The target is a bacterial DsrE/DsrF-like family protein.

Target sequence: MNDARTVILHASQNPHDVTRAVNSARHLHAAHPELDVRVIVNGSALDGLLASGAPSAPDGVRVQACAVGLGKRGADADALPRGVETVPGAITTIVEAELAGAVYVRI

Starting nanobody, numbered sequentially along its chain: QLQLVESGGGLVQAGGSLRLSCTASGSTLVMGWFRQGPGKEREFVAVISDSGSFIYYVDSVKGRFTISRDNAKNTLYLQMNSLKSEDTAVYYCAAVDESDENDFSYWGKGTRVTVSS

This is the structural model for those sequences.
């Protein structure tokens, strides 16, 4: 039996979407600690993770940045906030999670 | 279409080293290594940007594996040290299409690595 259902909060279009997604994820995790809450960041929203003051990953929330997008931006891996993970490709990761039963929310 | 050809796989004892190569038929931007162990799903291993300014590894290989590239030869490398039995897998080279920002589009056929005790 899977002991957690996955929820994806997807930030893709604007740098400030990252802050909104992380705030929503924190509240969602606090209200539903049994959920596997993932914030997936790609596209122009990656600039919000690379900016000064970018949010770190909250306890109990996975924040995951698209490696393809980071690579195309020439980003240094050390520029990511503490606790932020990398996924290899954002769209494939989202599709695989949804096929496995994840709930998807676009921020 | 871009073609990717891996080589360098083989049988190696635990604690040993092996170097994989992947030759691309043309220039590429972002390249990476993936692997698929027996009975497992394919998993990410490492990624490198075209300039080498971005490199990222899955935690299980950090400190043991080194990704690098030689753009003059259109070749990607994976130096694998301190090999463990759990590193046994078919290793795939992957590359990103220039128009795609989000996923790897091109894949090699893979090269088998077997780590024996």
């Amino acid at each position: 039996m899977n002991d957690a259902r996955t929820v994806i909060l997807h930030a893709s279009q604007n740098p400030h979407d990252v802050t909104r997604a992380v705030n929503s994820a924190r509240h969602l995790h606090a209200a539903h600690p049994e959920l596997d809450v993932r914030v997936i960041v790609n596209g122009s929203a990656l600039d919000g993770l690379l900016a000064s003051g970018a949010p770190s990953a909250p306890d109990g929330v996975r924040v995951q940045a698209c490696a393809v997008g980071l690579g195309k931006r020439g980003a240094d891996a050390d520029a990511l906030p503490r606790g932020v993970e990398t996924v290899p490709g954002a769209i494939t990761t989202i599709v695989e999670a949804e096929l496995a039963g994840a709930v998807y929310v676009r921020i | 279409q871009l073609q990717l050809v891996e080589s360098g796989g083989g049988l190696v004892q635990a604690g040993g080293s092996l170097r994989l190569s992947c030759t691309a038929s043309g220039s590429t931007l972002v390249m990476g290594w993936f692997r698929q162990g027996p009975g497992k799903e394919r998993e990410f291993v490492a990624v490198i940007s075209d300039s080498g300014s971005f490199i990222y590894y899955v935690d299980s290989v950090k400190g043991r594996f080194t990704i690098s590239r030689d753009n003059a030869k259109n070749t990607l490398y994976l130096q694998m040290n301190s090999l463990k039995s759990e590193d046994t897998a078919v290793y795939y080279c992957a590359a990103v299409d220039e128009s795609d920002e989000n996923d790897f589009s091109y894949w090699g056929k893979g090269t088998r690595v077997t780590v024996s005790s």

All structures and outcomes here are computed predictions, not laboratory measurements.

The first variant changes the binder's valine 30 to leucine and asparagine 102 to tyrosine, and is predicted to reduce affinity compared with the starting design. Val30 originally rests against the target's Gly71. Asn102 hydrogen-bonds to the target's Asn42, pairs backbone to backbone with Ala90 and touches Ile91. With both side chains enlarged, the binder cannot be placed reliably. Crowding is plausible, but neither substitution can be blamed alone.

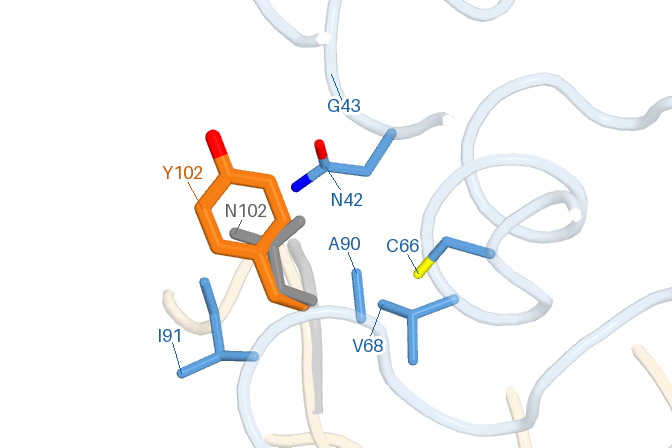
Asparagine 102 to tyrosine, with the old side chain gray, the new one orange, and target residues including Asn42, Ala90 and Ile91 blue. Only one of the repeated predictions is pictured each time, with dashes for its possible hydrogen bonds; some don't hold up in repeat predictions, and the text doesn't count them.

If the binder instead changes aspartate 103 to glutamine, the complex is expected to be less stable. Asp103 nestles against the target's Gly89, Ile91 and Thr92, hydrogen-bonding to both the backbone and side chain of Thr92. The variant yields no trustworthy structure, though a longer, neutral side chain probably fits this spot less well.

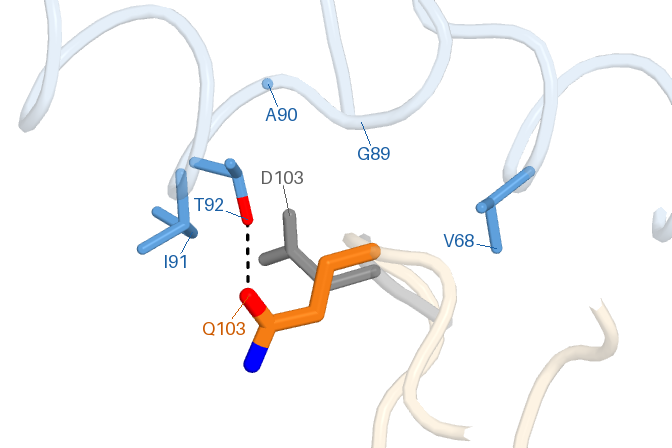
Aspartate 103 to glutamine, beside the target's Gly89, Ile91 and Thr92.

The prediction is that asparagine 102 to aspartate strengthens binding. Aspartate keeps the hydrogen bonds to the target's Asn42 and Ala90 and the contact with Ile91, while sitting more snugly against Asn42. The shape hardly changes, so the carboxylate may simply be a better hydrogen-bond acceptor here. This variant becomes the working design.

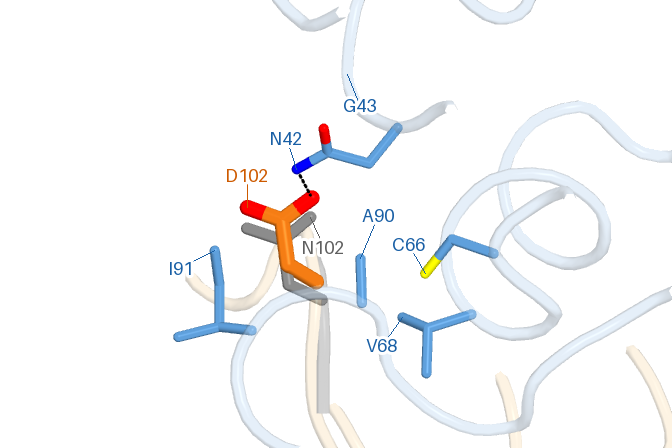
Asparagine 102 to aspartate, beside the target's Asn42, Ala90 and Ile91.

By the model's reckoning, the variant combining leucine 29 to aspartate with serine 49 to glycine binds more strongly than the working design. Leu29 only grazes the target's Lys72, whereas Asp29 lies against it and forms a salt bridge. Gly49 gives up most of serine's contact with the target's Gly71. The new charge pair is an appealing explanation, but neither substitution is tested alone. Both are carried forward.

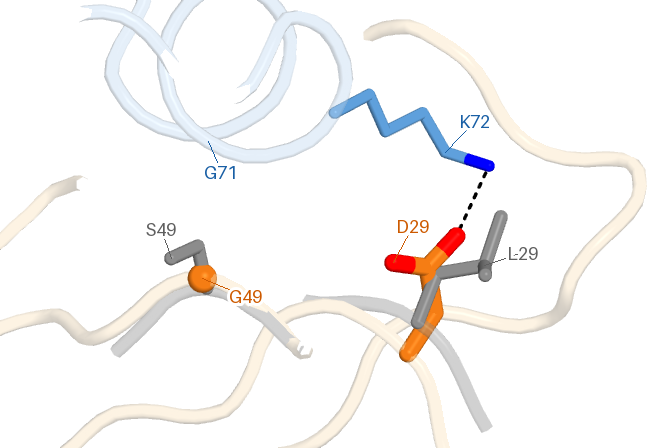
Leucine 29 to aspartate and serine 49 to glycine, with the target's Gly71 and Lys72.

Switch glutamate 101 to lysine, and predicted binding ends up far weaker. Glu101 lies at the fringe of the target's Cys66, Val68, Gly69 and Lys72, and the lysine variant has no dependable placement. Reversing the charge may set up repulsion with Lys72, which could make even a lightly contacting residue matter.

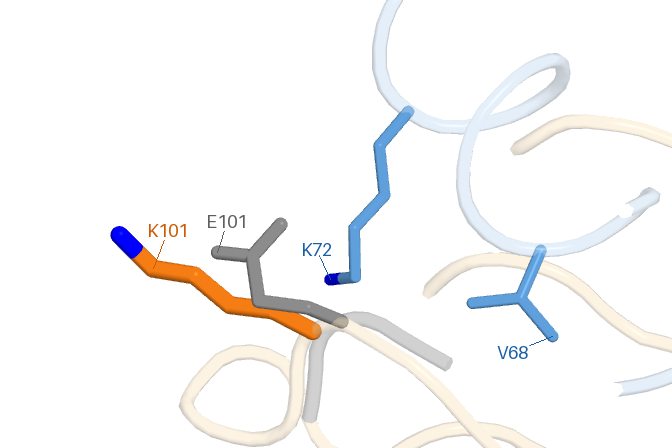
Glutamate 101 to lysine, near the target's Val68 and Lys72.

Aspartate 103 to serine, compared with the working design, is predicted to reduce affinity. The hydrogen bonds to the target's Thr92 and the packing against Gly89 and Ile91 disappear, leaving a faint contact with Val68. Serine is polar, but it seems to lack the reach or charge this site needs.

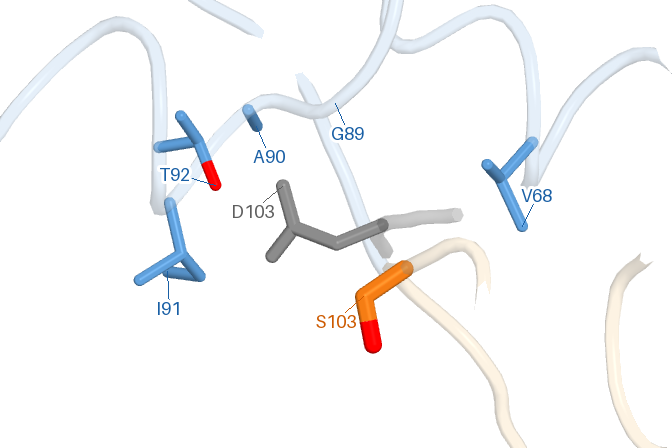
Aspartate 103 to serine, with the target's Val68, Gly89, Ile91 and Thr92.

Assuming the binder changes phenylalanine 54 to tryptophan, the modelled complex is less stable. Phe54 lies across the target's Leu70, Gly71, Ala75 and Ala77, while the larger ring shifts to Gly74, Ala75 and Asp76. The binder's Tyr56 picks up the Ala77 contact, but its Ser53 loses a hydrogen bond to the backbone of the target's Gly74. Tryptophan appears to abandon a good hydrophobic fit and disturb a neighbor.

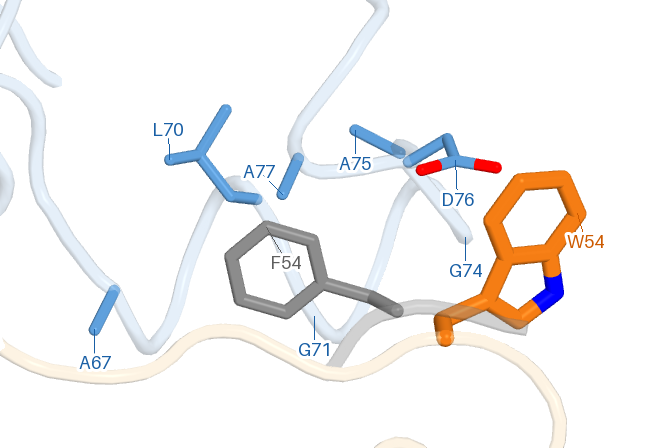
Phenylalanine 54 to tryptophan, among the target's Leu70, Gly71, Gly74, Ala75, Asp76 and Ala77.

The expectation for valine 96 to methionine is that it greatly weakens binding. Val96 makes a compact hydrophobic contact with the target's Val68, and with methionine no convincing complex emerges. Both side chains are nonpolar, so the likelier problem is too little room for the longer one.

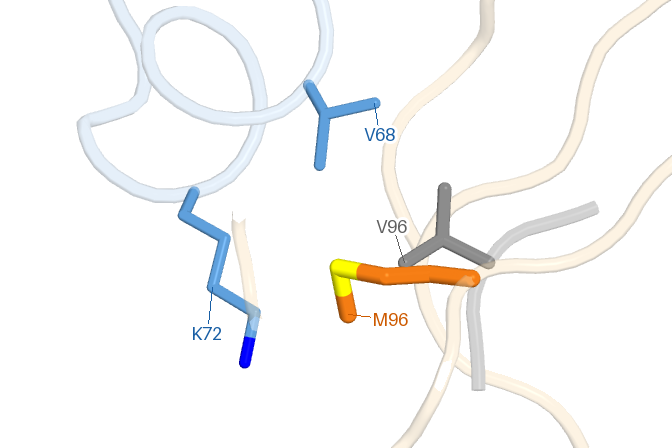
Valine 96 to methionine, near the target's Val68 and Lys72.

As the model sees it, the aspartate 102 to isoleucine variant is a much weaker binder than the working design. Asp102 bonds to the target's Asn42 and Ala90 and leans on Ile91. Isoleucine's side chain cannot hydrogen-bond, and its branched bulk may also hinder the backbone pairing, although the variant's structure is too uncertain to show this.

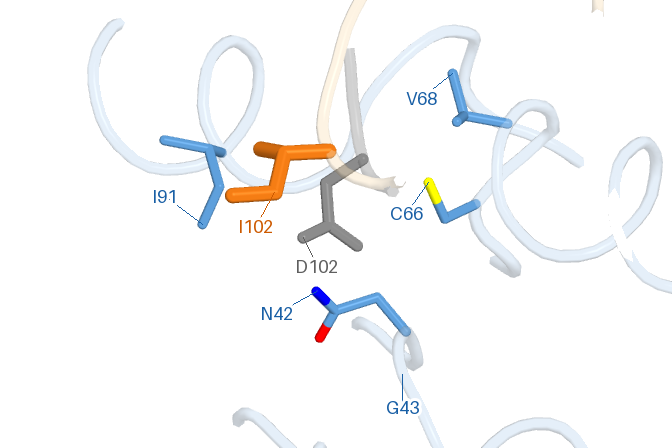
Aspartate 102 to isoleucine, beside the target's Asn42, Val68 and Ile91.

Change aspartate 100 to isoleucine, and the binder comes out weaker in the prediction. Asp100 uses its backbone to hydrogen-bond to the target's Lys72. Ile100 loses that bond and merely brushes the lysine, although the binder's Asp103 gains packing against the target's Thr92. A bulky, branched side chain may bend the loop away from its preferred shape.

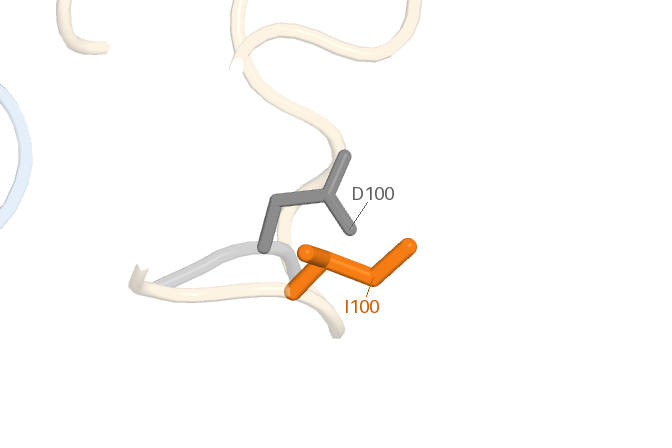
Aspartate 100 to isoleucine, with no target residue close enough to draw.

Aspartate 100 to serine is predicted to preserve the working design's affinity. Serine retains the backbone hydrogen bond to the target's Lys72. Read alongside the isoleucine result, this suggests that backbone position matters more here than negative charge. With nothing gained, the working design keeps Asp100.

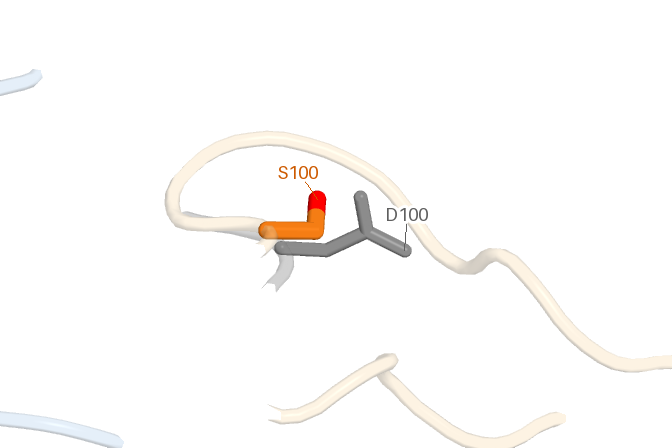
Aspartate 100 to serine, with no target residue within drawing range.

With aspartate 102 changed to valine, the complex is computed to be less stable. Val102 still touches the target's Ile91 but loses the hydrogen bonds to Asn42 and Ala90. New contacts from the binder's Val30 to the target's Val68, and from its Glu101 to the target's Lys72, do not compensate. As with isoleucine, hydrophobic contact seems a poor replacement for these polar bonds.

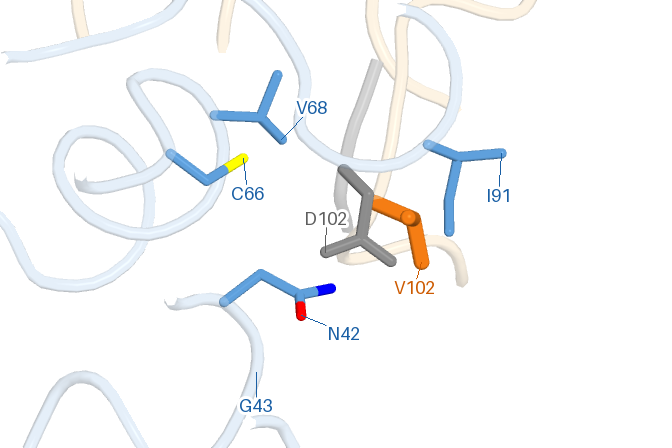
Aspartate 102 to valine, beside the target's Asn42, Val68 and Ile91.

The forecast is that aspartate 103 to threonine weakens binding. In place of aspartate's hold on the target's Thr92, threonine only skims Val68, Ile91 and Thr92. The binder's Glu101 gains a salt bridge to the target's Arg73, but neighboring Asp102 loses its backbone pairing with the target's Ala90. Asp103 may therefore help position the surrounding loop.

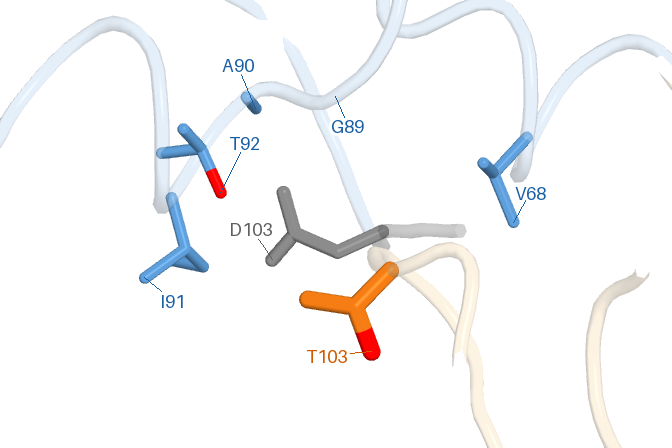
Aspartate 103 to threonine, with the target's Val68, Ala90, Ile91 and Thr92.

By the model's estimate, the aspartate 103 to isoleucine variant binds more weakly than the working design. The pattern repeats: the bonds to the target's Thr92 give way to glancing contacts, and the loop gains the Arg73 salt bridge while losing the Ala90 pairing. Since glutamine, serine, threonine and isoleucine all fall short, the site appears to prefer a short carboxylate.

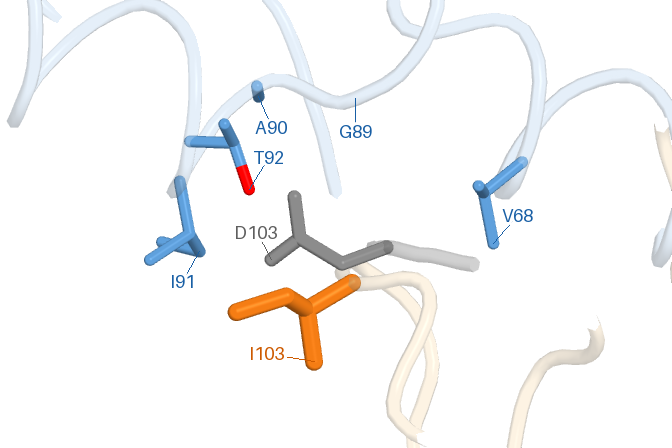
Aspartate 103 to isoleucine, with the target's Val68, Ala90, Ile91 and Thr92.

Switch glutamate 98 to threonine, and the binder is expected to bind about as well as the working design. Either residue hydrogen-bonds to the target's Lys72 through its backbone, which probably explains why the side chain can change. Glu98 stays.

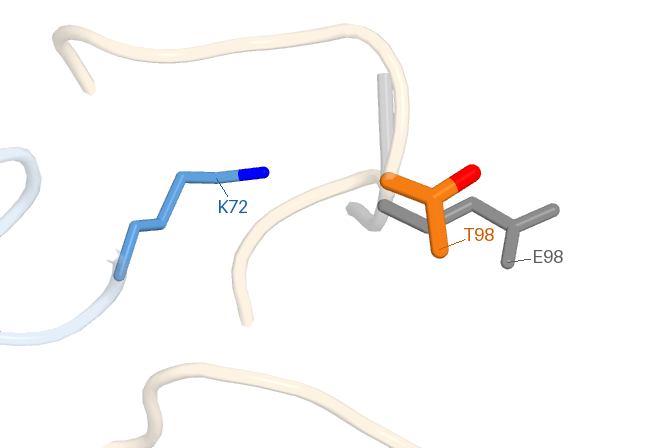
Glutamate 98 to threonine, beside the target's Lys72.

Tyrosine 56 to aspartate, compared with the working design, is predicted to enhance affinity. Where tyrosine rests against the target's Thr86, aspartate hydrogen-bonds to it. Elsewhere, the binder's Phe54 gains a backbone pairing with the target's Ala75, and its Val30 and Asp103 gain contacts with the target's Val68 and Thr92, respectively. The smaller, polar residue may let the whole surface settle closer. Asp56 joins the working design.

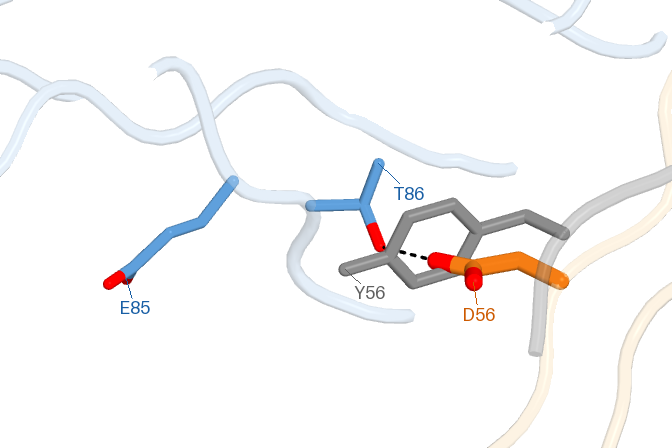
Tyrosine 56 to aspartate, beside the target's Glu85 and Thr86.

Should the binder change glycine 49 to tyrosine, the complex is predicted to be far less stable. Gly49 sits just within reach of the target's Gly71, and the tyrosine variant cannot be positioned with confidence. Serine and glycine are both accommodated here, so a large ring probably overfills the gap.

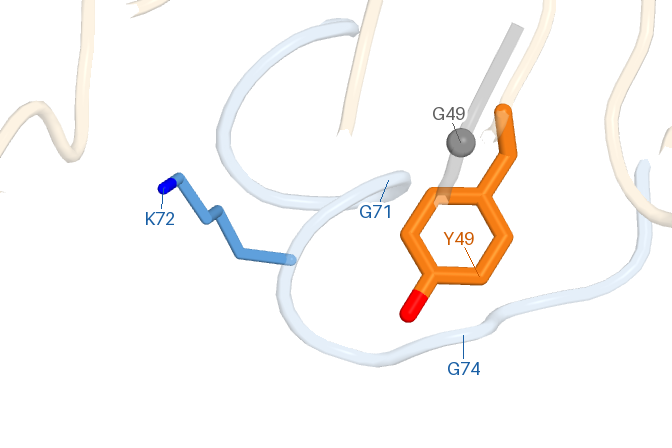
Glycine 49 to tyrosine, near the target's Gly71, Lys72 and Gly74.

The prediction for aspartate 97 to glycine is that binding stays essentially unchanged. Asp97 has only marginal contact with the target's Lys72, while Gly97 makes a backbone hydrogen bond to it. The contacts do not explain why the added bond brings no benefit, and Asp97 is retained.

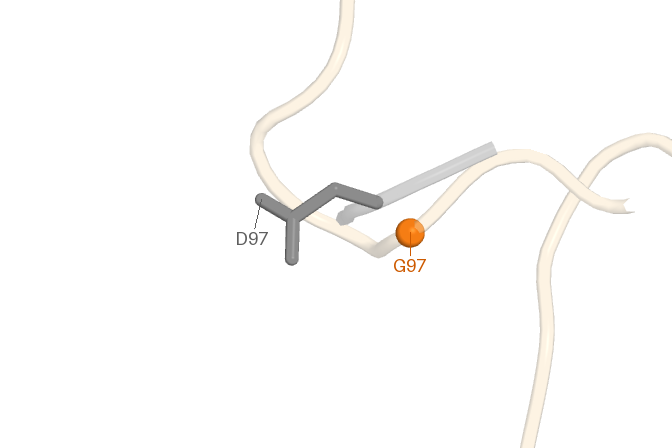
Aspartate 97 to glycine, with no target residue near enough to show.

The best design overall combines leucine 29 to aspartate, serine 49 to glycine, tyrosine 56 to aspartate and asparagine 102 to aspartate. It is predicted to bind far better than the starting nanobody, with moderate confidence in the modelled interface.

Final sequence: QLQLVESGGGLVQAGGSLRLSCTASGSTDVMGWFRQGPGKEREFVAVIGDSGSFIDYVDSVKGRFTISRDNAKNTLYLQMNSLKSEDTAVYYCAAVDESDEDDFSYWGKGTRVTVSS

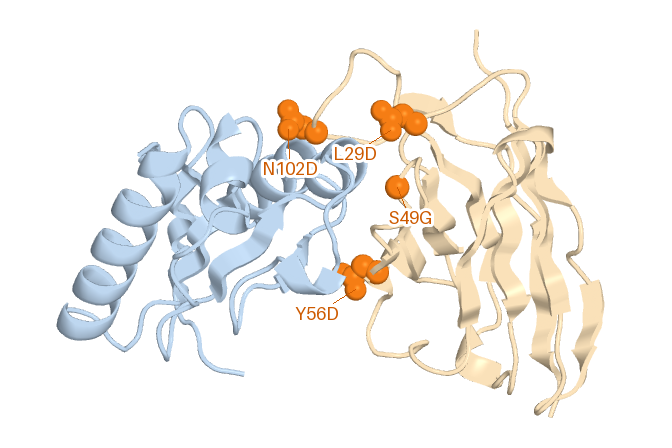
The final complex, with the target pale blue, the binder pale orange and the side chains that differ from the start as orange spheres.

Against this target, the predictions favor short acidic side chains at binder positions 102 and 103, where they hydrogen-bond to the target's Asn42 and the helical stretch from Ala90 to Thr92. They also favor aspartate at 56, facing the target's Thr86. Aspartate at 29, facing the target's Lys72, and glycine at 49 are supported as a pair. Binder positions 98 and 100 hold that lysine through their backbones and tolerate threonine and serine, respectively.

The favored design also keeps its hydrophobic contacts: the binder's Phe54 lies along the target helix bearing Leu70, its Val30, Val96 and Phe104 meet the target's Val68, and its Phe34, Phe44 and Phe104 gather around the target's Pro88. The predictions argue against extra bulk at binder positions 49, 54 and 96, branched hydrophobic residues at 100 and 102, a positive charge at 101, and every tested replacement for Asp103.